# Designing a minibinder for a SpoVT-AbrB domain-containing protein

The target is a SpoVT-AbrB domain-containing protein from Bacillaceae.

Target sequence: MPFEPLQLARQSGKSLTIDKQHRIRLSATMRQELALTTFTPVVISVDVENKRVGVVKQELAKIPNASVVRPDKRGYLGVAAGKLVVSKLALADADLPLKFEYVGKIDEGSVFWHSFQLVRDVR

Starting binder sequence: SKEAIAAGLTPEERRLFYHFIEVAENNPGQYSRKYRAANPSDEEFERFSQIMYQYLAPQEGPLTDEEEARDWRRQLNGLPPQ

Predicted complex (target, then binder):
């Protein structure tokens, strides 16, 4: 019986990560699905109760005075936002890196948030 | 390429695509504002974003999924990013 290579499902490519330097990054597949470039500012939100991170393009949210982040050329959304997410979720530096799995769009407050669920298994 | 992308567009989309590429190359922060002034629906804005992504993303050089997986594994093993 020939060896069968494992196909790891978490490589579906739809994720958001926070690395040890607190940089938030959307996976390449997710950036492609959302059509994010350096010209696409986003708003980031946190659902503390469900441990989810929400992302939406600024132009689609129309939230007055919302702080926005702009992806860099490599797809990073910045350190300040990453530190705030970790703090709001009551996590510590020892918990980094973190991975959040895409779970779809969620309509809240007339905004369709692209939602990313915290993954407890970081294999 | 611009030509490959344009071939898949309607004539109206193609005209807008070339117009906004010209604006983006000369004034990179302005093409979204001009599009927003036309008051597009959310669906129209998403379609415009997809078209512009196809043009801009290859020039920006984002990490591939394979590169991201390698960086992730390095971080799990306590190594610095590449």
């Amino acid at each position: 019986m020939p060896f069968e290579p494992l196909q790891l499902a978490r490589q579906s490519g739809k994720s958001l990560t926070i690395d040890k330097q607190h940089r938030i990054r959307l996976s390449a597949t997710m950036r492609q699905e959302l059509a994010l470039t350096t010209f696409t500012p986003v708003v980031i939100s946190v659902d503390v109760e469900n441990k989810r991170v929400g992302v939406v393009k600024q132009e689609l949210a129309k939230i007055p005075n919302a702080s926005v982040v702009r992806p860099d050329k490599r797809g990073y959304l910045g350190v300040a936002a990453g530190k705030l997410v970790v703090s709001k979720l009551a996590l510590a530096d020892a918990d980094l890196p973190l991975k959040f799995e895409y779970v779809g769009k969620i309509d809240e407050g007339s905004v369709f948030w692209h939602s990313f669920q915290l993954v407890r298994d970081v294999r | 390429s611009k030509e490959a992308i344009a071939a898949g567009l309607t004539p109206e989309e193609r005209r807008l695509f070339y117009h906004f590429i010209e604006v983006a190359e000369n004034n990179p922060g302005q093409y979204s504002r001009k599009y927003r002034a036309a008051n597009p629906s959310d669906e129209e804005f998403e379609r415009f974003s997809q078209i512009m992504y196809q043009y801009l993303a290859p020039q920006e050089g984002p990490l591939t999924d394979e590169e991201e997986a390698r960086d992730w594994r390095r971080q799990l093993n306590g190594l610095p990013p590449q």

Every structure and effect described here comes from a computer prediction of the interface, not from measurement.

## Contacts along binder helices 3 to 5

What happens to binding if we go with R36K, in the binder's helix 3?

Result: Predicted binding improves. The starting design has no reliable placement on the target, whereas K36 rests against target E59 and hydrogen-bonds to its backbone, despite the like charge of target K62 nearby. Both side chains are long and positive, so lysine's smaller tip may simply fit better in this setting. The mutant becomes the best design so far.

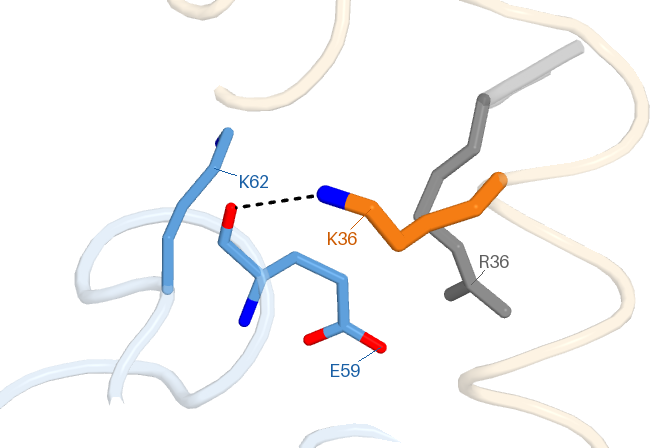
R36K beside target E59 and K62, with the old side chain in gray, the new one in orange and target residues in blue. Only one of the repeated predictions is pictured each time, with dashes for its possible hydrogen bonds; the description keeps to bonds found in a majority of the models.

Does the E60Q mutant, altered in helix 4, still hold onto the target as well as before?

Result: No, it is predicted to hold on far less well. Binder E60 lies against target T37, T38 and K73 and hydrogen-bonds to both the backbone and side chain of T38. With glutamine, no convincing complex emerges. Since the two side chains are similar in size, the negative charge probably matters, strengthening those hydrogen bonds and complementing the lysine. E60 stays.

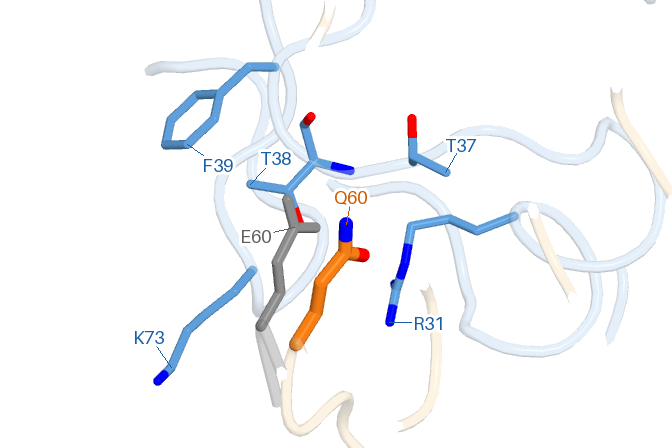
E60Q with target R31, T37, T38, F39 and K73.

Does Q75W, in helix 5, favour binding or disfavour it?

Result: It strongly disfavours predicted binding. Binder Q75 touches target D19 and hydrogen-bonds to the backbone of target K20, while the mutant cannot be placed with confidence. A bulky, rigid ring is probably a poor substitute for a slender amide reaching toward the backbone. The mutation is dropped.

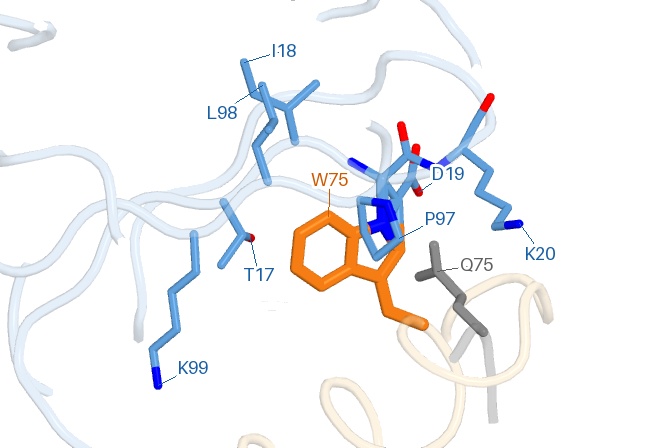
Q75W with target T17 to K20 and P97 to K99.

Does K36R/F48M/P62G/W72F strengthen or weaken the complex with the target?

Result: It greatly strengthens the modelled complex. In binder helix 5, F72 keeps the tryptophan's contacts with target T17, P97, L98 and K99 and adds V122, so the smaller ring may suit this patch. Binder R36 still touches target E59, without lysine's hydrogen bond. Position 48, in helix 4, has no consistent contact before or after. In the following loop, P62 grazes target R31, K73 and R74, G62 grazes only K73, and binder L63 loses its contact with R74. No single mutation can take the credit, and all four carry forward.

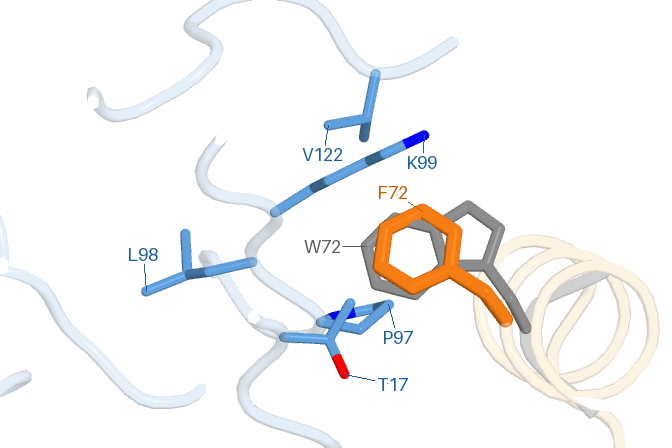
W72F with target T17, P97, L98, K99 and V122.

What happens to binding with S49A/E68K?

Result: Predicted binding gets much weaker, with no dependable bound arrangement. Binder S49, in helix 4, only brushes target A35 and K57. Binder E68, in helix 5, lies against target R25 and S27, hydrogen-bonds to the A28 backbone and forms a salt bridge with R31. Placing a positive lysine near these arginines is the likelier problem, although the mutations are not tested separately. Neither is kept.

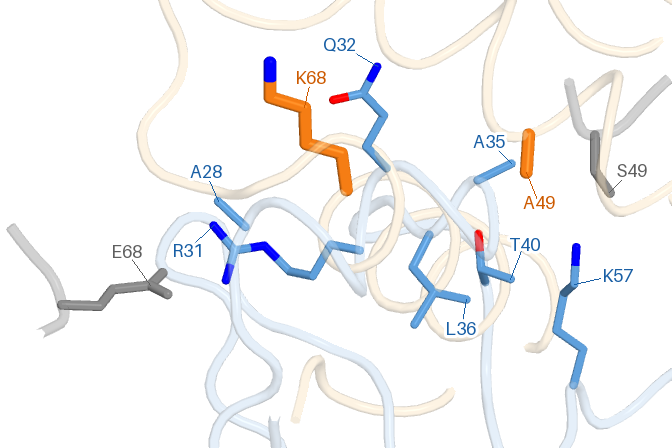
S49A/E68K laid onto the earlier design's pose, with target A28, R31, A35 and K57 among the residues drawn.

Does the S32N/A69E mutant hold onto the target as well as the best design so far?

Result: Yes, and it is predicted to hold even better. In binder helix 3, S32 only skims target F39 and P41, whereas N32 settles against P41. In helix 5, A69 has no lasting contact, while E69 touches target S12 and forms a salt bridge with target K99. Binder R73 gains a hydrogen bond to the target V122 backbone, though it also nears the like-charged K99, and binder Q75 now leans on target K20. Either longer side chain could be responsible, and both carry forward.

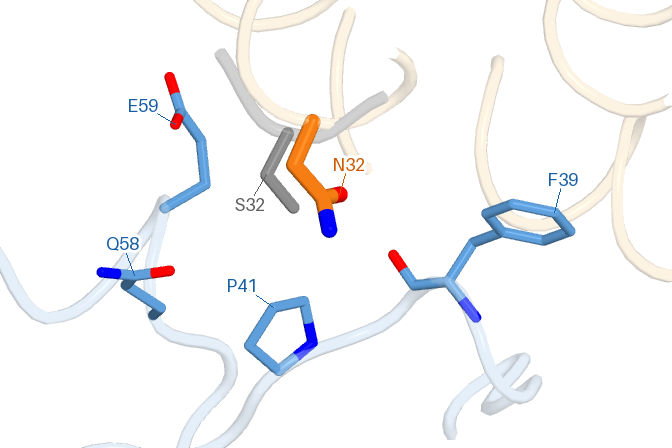
S32N with target F39, P41, Q58 and E59.

## Binder helices 3 and 4 and the target's helices

Does R36G favour binding or disfavour it?

Result: It heavily disfavours binding in the prediction. Binder R36 rests on target E59, while glycine makes no stable contact. A new contact between binder Y53 and target T37 does not compensate. Lysine and arginine can both reach E59, so length may matter here, and glycine may also loosen helix 3. R36 stays.

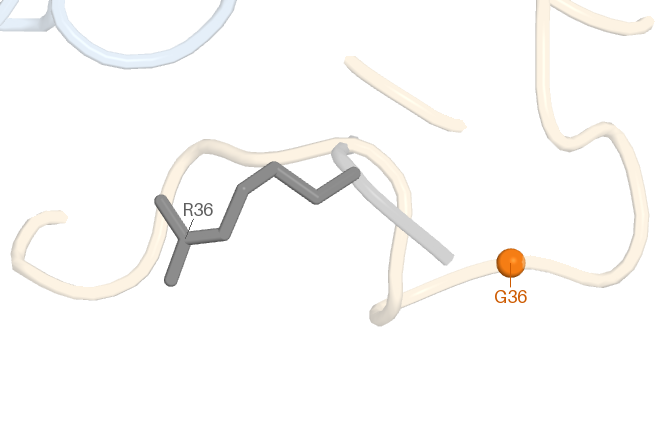
R36G, with the old binder laid onto the new pose and no target residue close enough to draw.

Does D42E, in helix 4, strengthen or weaken the complex?

Result: It weakens the predicted complex. Both side chains touch target L60, but only aspartate forms the salt bridge with target K62, which suggests that the extra carbon misplaces the charge. Contacts also shift around target F39, which loses binder A24 and P28 and gains N32, M48 and M52, while binder Y53 leaves target L36. D42 is retained.

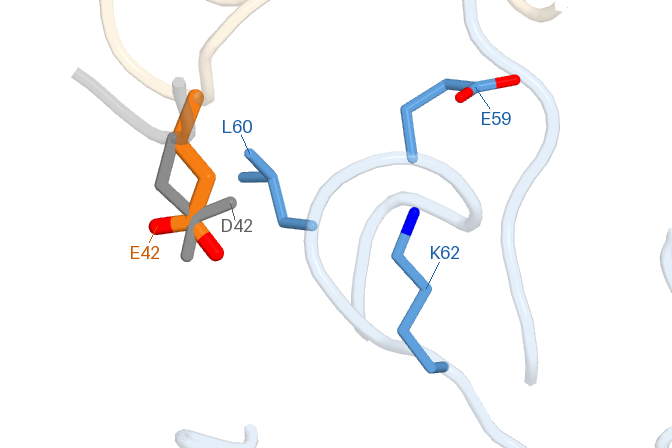
D42E with target E59, L60 and K62.

What happens to binding if we go with Y53L, also in helix 4?

Result: Binding is expected to get far weaker. Binder Y53 spreads across target R31, Q32, A35 and L36, and with leucine the binder finds no clear position. Hydrophobic character alone seems insufficient, and this surface may need the particular size and flat shape of tyrosine. Y53 stays.

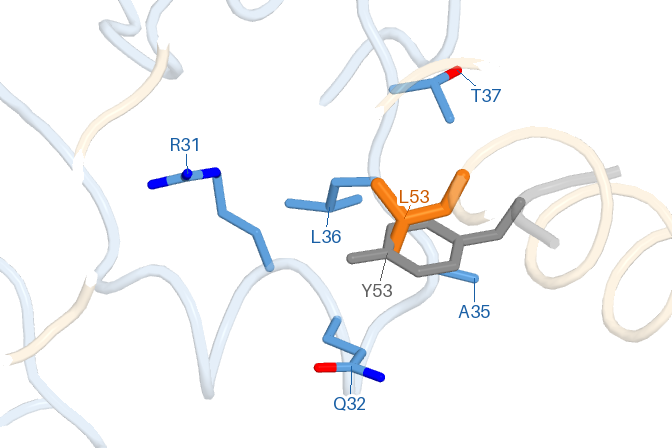
Y53L with target R31, Q32, A35, L36 and T37.

Does the Y35L mutant, altered in helix 3, still hold onto the target as well as before?

Result: Yes, and the computed hold is even better. Neither tyrosine nor leucine makes regular contact with the target, so direct contacts do not explain the gain. Nearby, binder N32 acquires a hydrogen bond to the backbone of target F39, perhaps because leucine changes how the helix sits. This mutant becomes the best design so far.

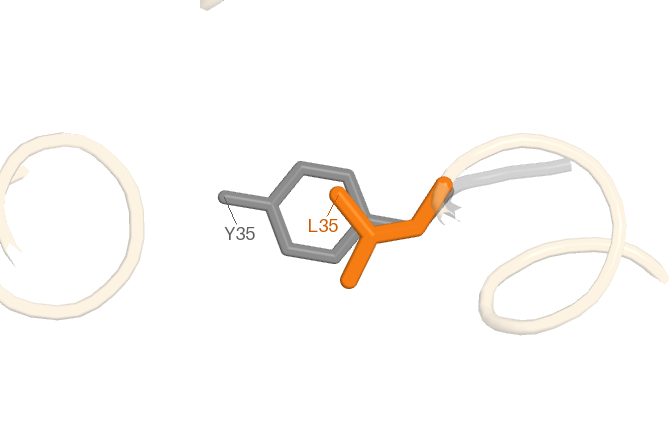
Y35L, with no target residue near enough to be drawn.

## Binder helix 5 and the loop before it

Does E68D/L76W favour binding or disfavour it?

Result: Neither, it seems, as predicted binding is about the same. The shorter binder D68 keeps the salt bridge to target R25 and adds a hydrogen bond to it through its own backbone, but loses target S27, A28 and R31. Binder W76, also in helix 5, covers target P97 and V122 as leucine does. Binder D71 gains a salt bridge to R25, while N32 loses its bond to target F39. Gains and losses may cancel, and neither mutation is kept.

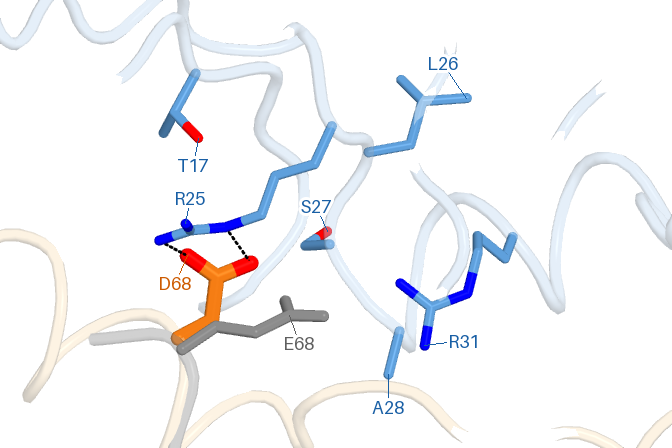
E68D with target T17, R25, L26, S27, A28 and R31.

Does the loop mutation L63Y strengthen or weaken the complex?

Result: It does neither in the prediction. The hydrogen bond to target R31 comes from the binder's backbone and survives the swap. Tyrosine adds packing and a hydrogen bond with target R74, and binder L76 reaches target R123. Possibly offsetting this, the backbone of binder Q75 loses its bond to target K20, and binder P81 leaves target D19 and K20. L63 stays.

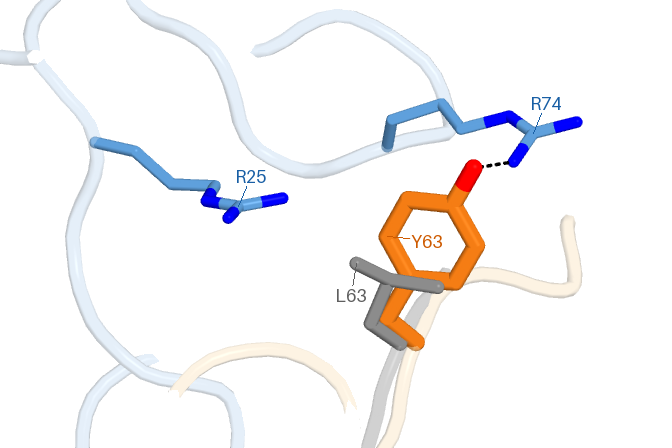
L63Y with target R25 and R74.

What happens to binding with D42V/Q75L?

Result: Modelled binding gets much weaker. Binder V42 still touches target L60 but cannot form the salt bridge with K62. Binder Q75 contacts target D19, K20 and P97 and hydrogen-bonds with K20, whereas L75 merely grazes K20. Binder E46, F72 and R73 also lose contacts, though D65 gains one with target A28. Both mutations remove polar interactions, so either or both may be to blame. Neither carries forward.

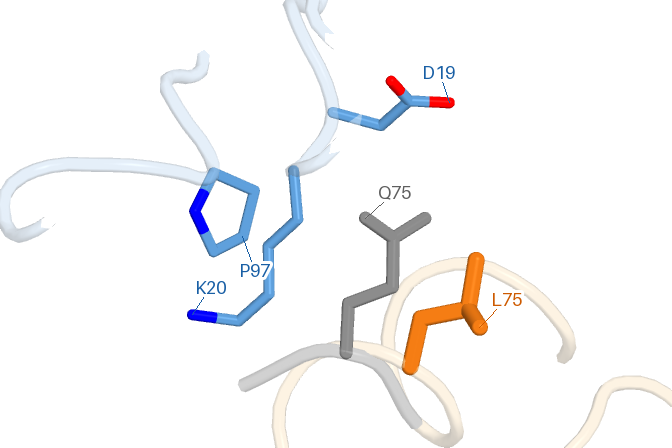
Q75L with target D19, K20 and P97.

## Packing around target L36, F39 and P97

Does the P28V/P40L/Y53W/L79M mutant hold onto the target as well as the best design so far?

Result: No, its predicted hold is far poorer. In helix 3, binder V28 keeps proline's contact with target F39, and W53 keeps all of tyrosine's partners while adding target T37. In the binder's loops, L40 loses a faint touch on target E59 and M79 gains one on target K20. Binder N32 shifts from target F39 to T38 and T40, and binder A24 and Y31 also leave F39. Uncovering that ring may explain the loss, but no one mutation can be singled out. All are discarded.

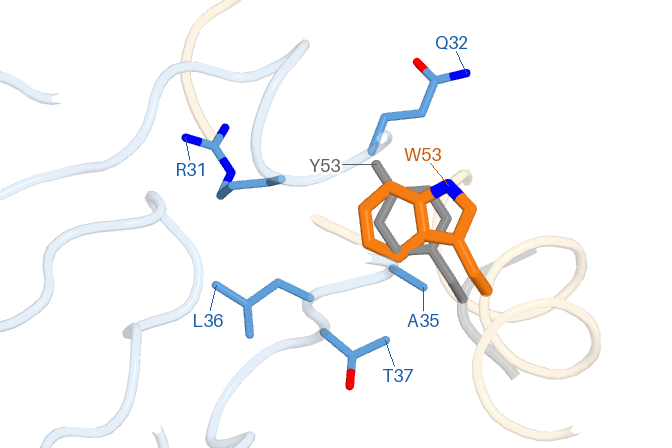
Y53W with target R31, Q32, A35, L36 and T37.

Does P28G/Y31F/D71E/L76I favour binding or disfavour it?

Result: It sharply disfavours computed binding. In binder helix 3, G28 hardly reaches target F39, which proline lies against, while F31 keeps tyrosine's contact with it. In helix 5, position 71 still only brushes target R25, and I76 still meets target P97 and V122. Binder P81 comes away from target D19, K20 and Q21, and binder L56 gains target T37. The lost packing may contribute, but the contacts do not reveal which mutation is responsible. None is kept.

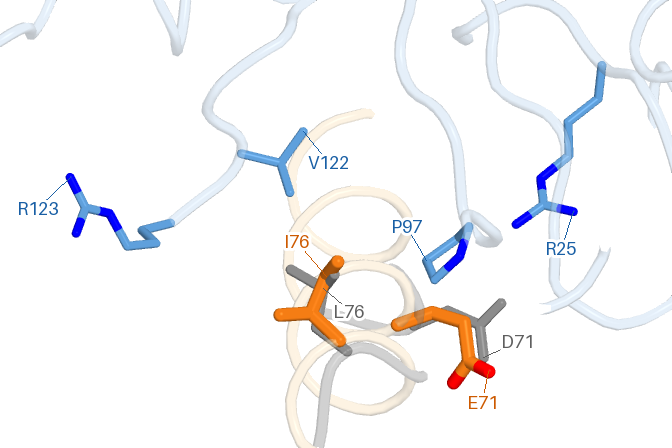
D71E/L76I with target R25, P97, V122 and R123.

Does F45Y/Y53E/L76H/L79I strengthen or weaken the complex?

Result: It greatly weakens the predicted complex, leaving no trustworthy placement. Beforehand, binder F45 in helix 4 lies against target K57, E59 and L60, binder Y53 spans target R31, Q32, A35 and L36, and binder L76 covers target P97 and V122. Binder L79 has no settled partner. Making three packing residues more polar is a plausible cause, though their shares are unknown. The mutant is set aside.

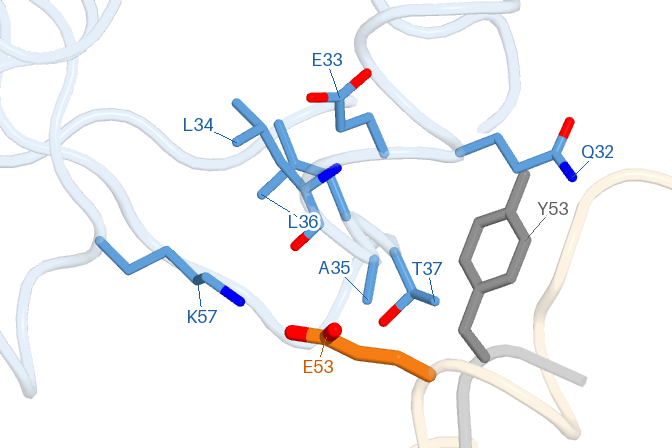
Y53E laid onto the earlier design's pose, with target Q32 to T37 and K57.

## The whole interface

The best design overall is the one reached with Y35L. It carries S32N/Y35L/F48M/P62G/A69E/W72F, with position 36 back to arginine. Its interface is modelled with confidence, and its predicted binding is far better than that of the starting design.

Final binder sequence: SKEAIAAGLTPEERRLFYHFIEVAENNPGQYNRKLRAANPSDEEFERMSQIMYQYLAPQEGGLTDEEEERDFRRQLNGLPPQ

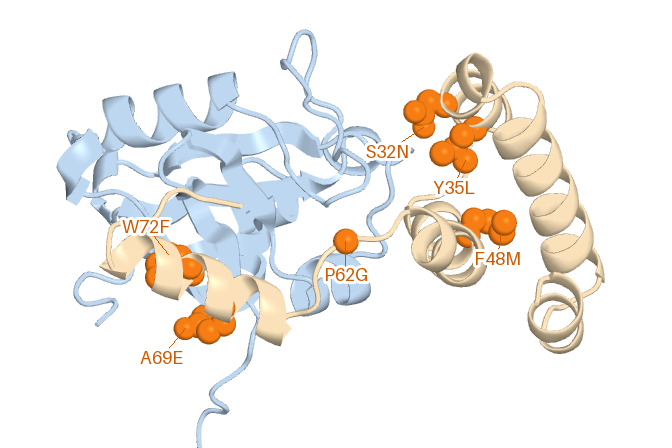
The final complex, with the target in pale blue, the binder in pale orange and side chains that differ from the start as orange spheres.

The predictions favour well-placed acidic side chains facing this target's lysines and arginines. The clearest cases are binder E60, beside target T38 and K73, and binder D42, paired with target K62, where even conservative swaps lower predicted binding. Binder E68, facing target R25 and R31, and E69, facing target K99, follow the same pattern, though they are tested only in combinations.

For packing, the predictions favour tyrosine at binder position 53, along with a long side chain at 36 to reach target E59. Glutamine at 75 supplies hydrogen bonding to target K20. With less direct support, the best design also sets binder F45 against target K57, E59 and L60, places F72 and L76 on target P97 and V122, and surrounds target F39 with A24, P28, Y31, N32 and L56. Leucine at binder position 35 is favoured without a direct contact.

The predictions argue against neutralising binder E60, lengthening D42, putting glycine at 36, or swapping Y53 for leucine or Q75 for tryptophan. The combined mutants also caution against reversing the charge at binder position 68, making the packing residues more polar, and uncovering target F39.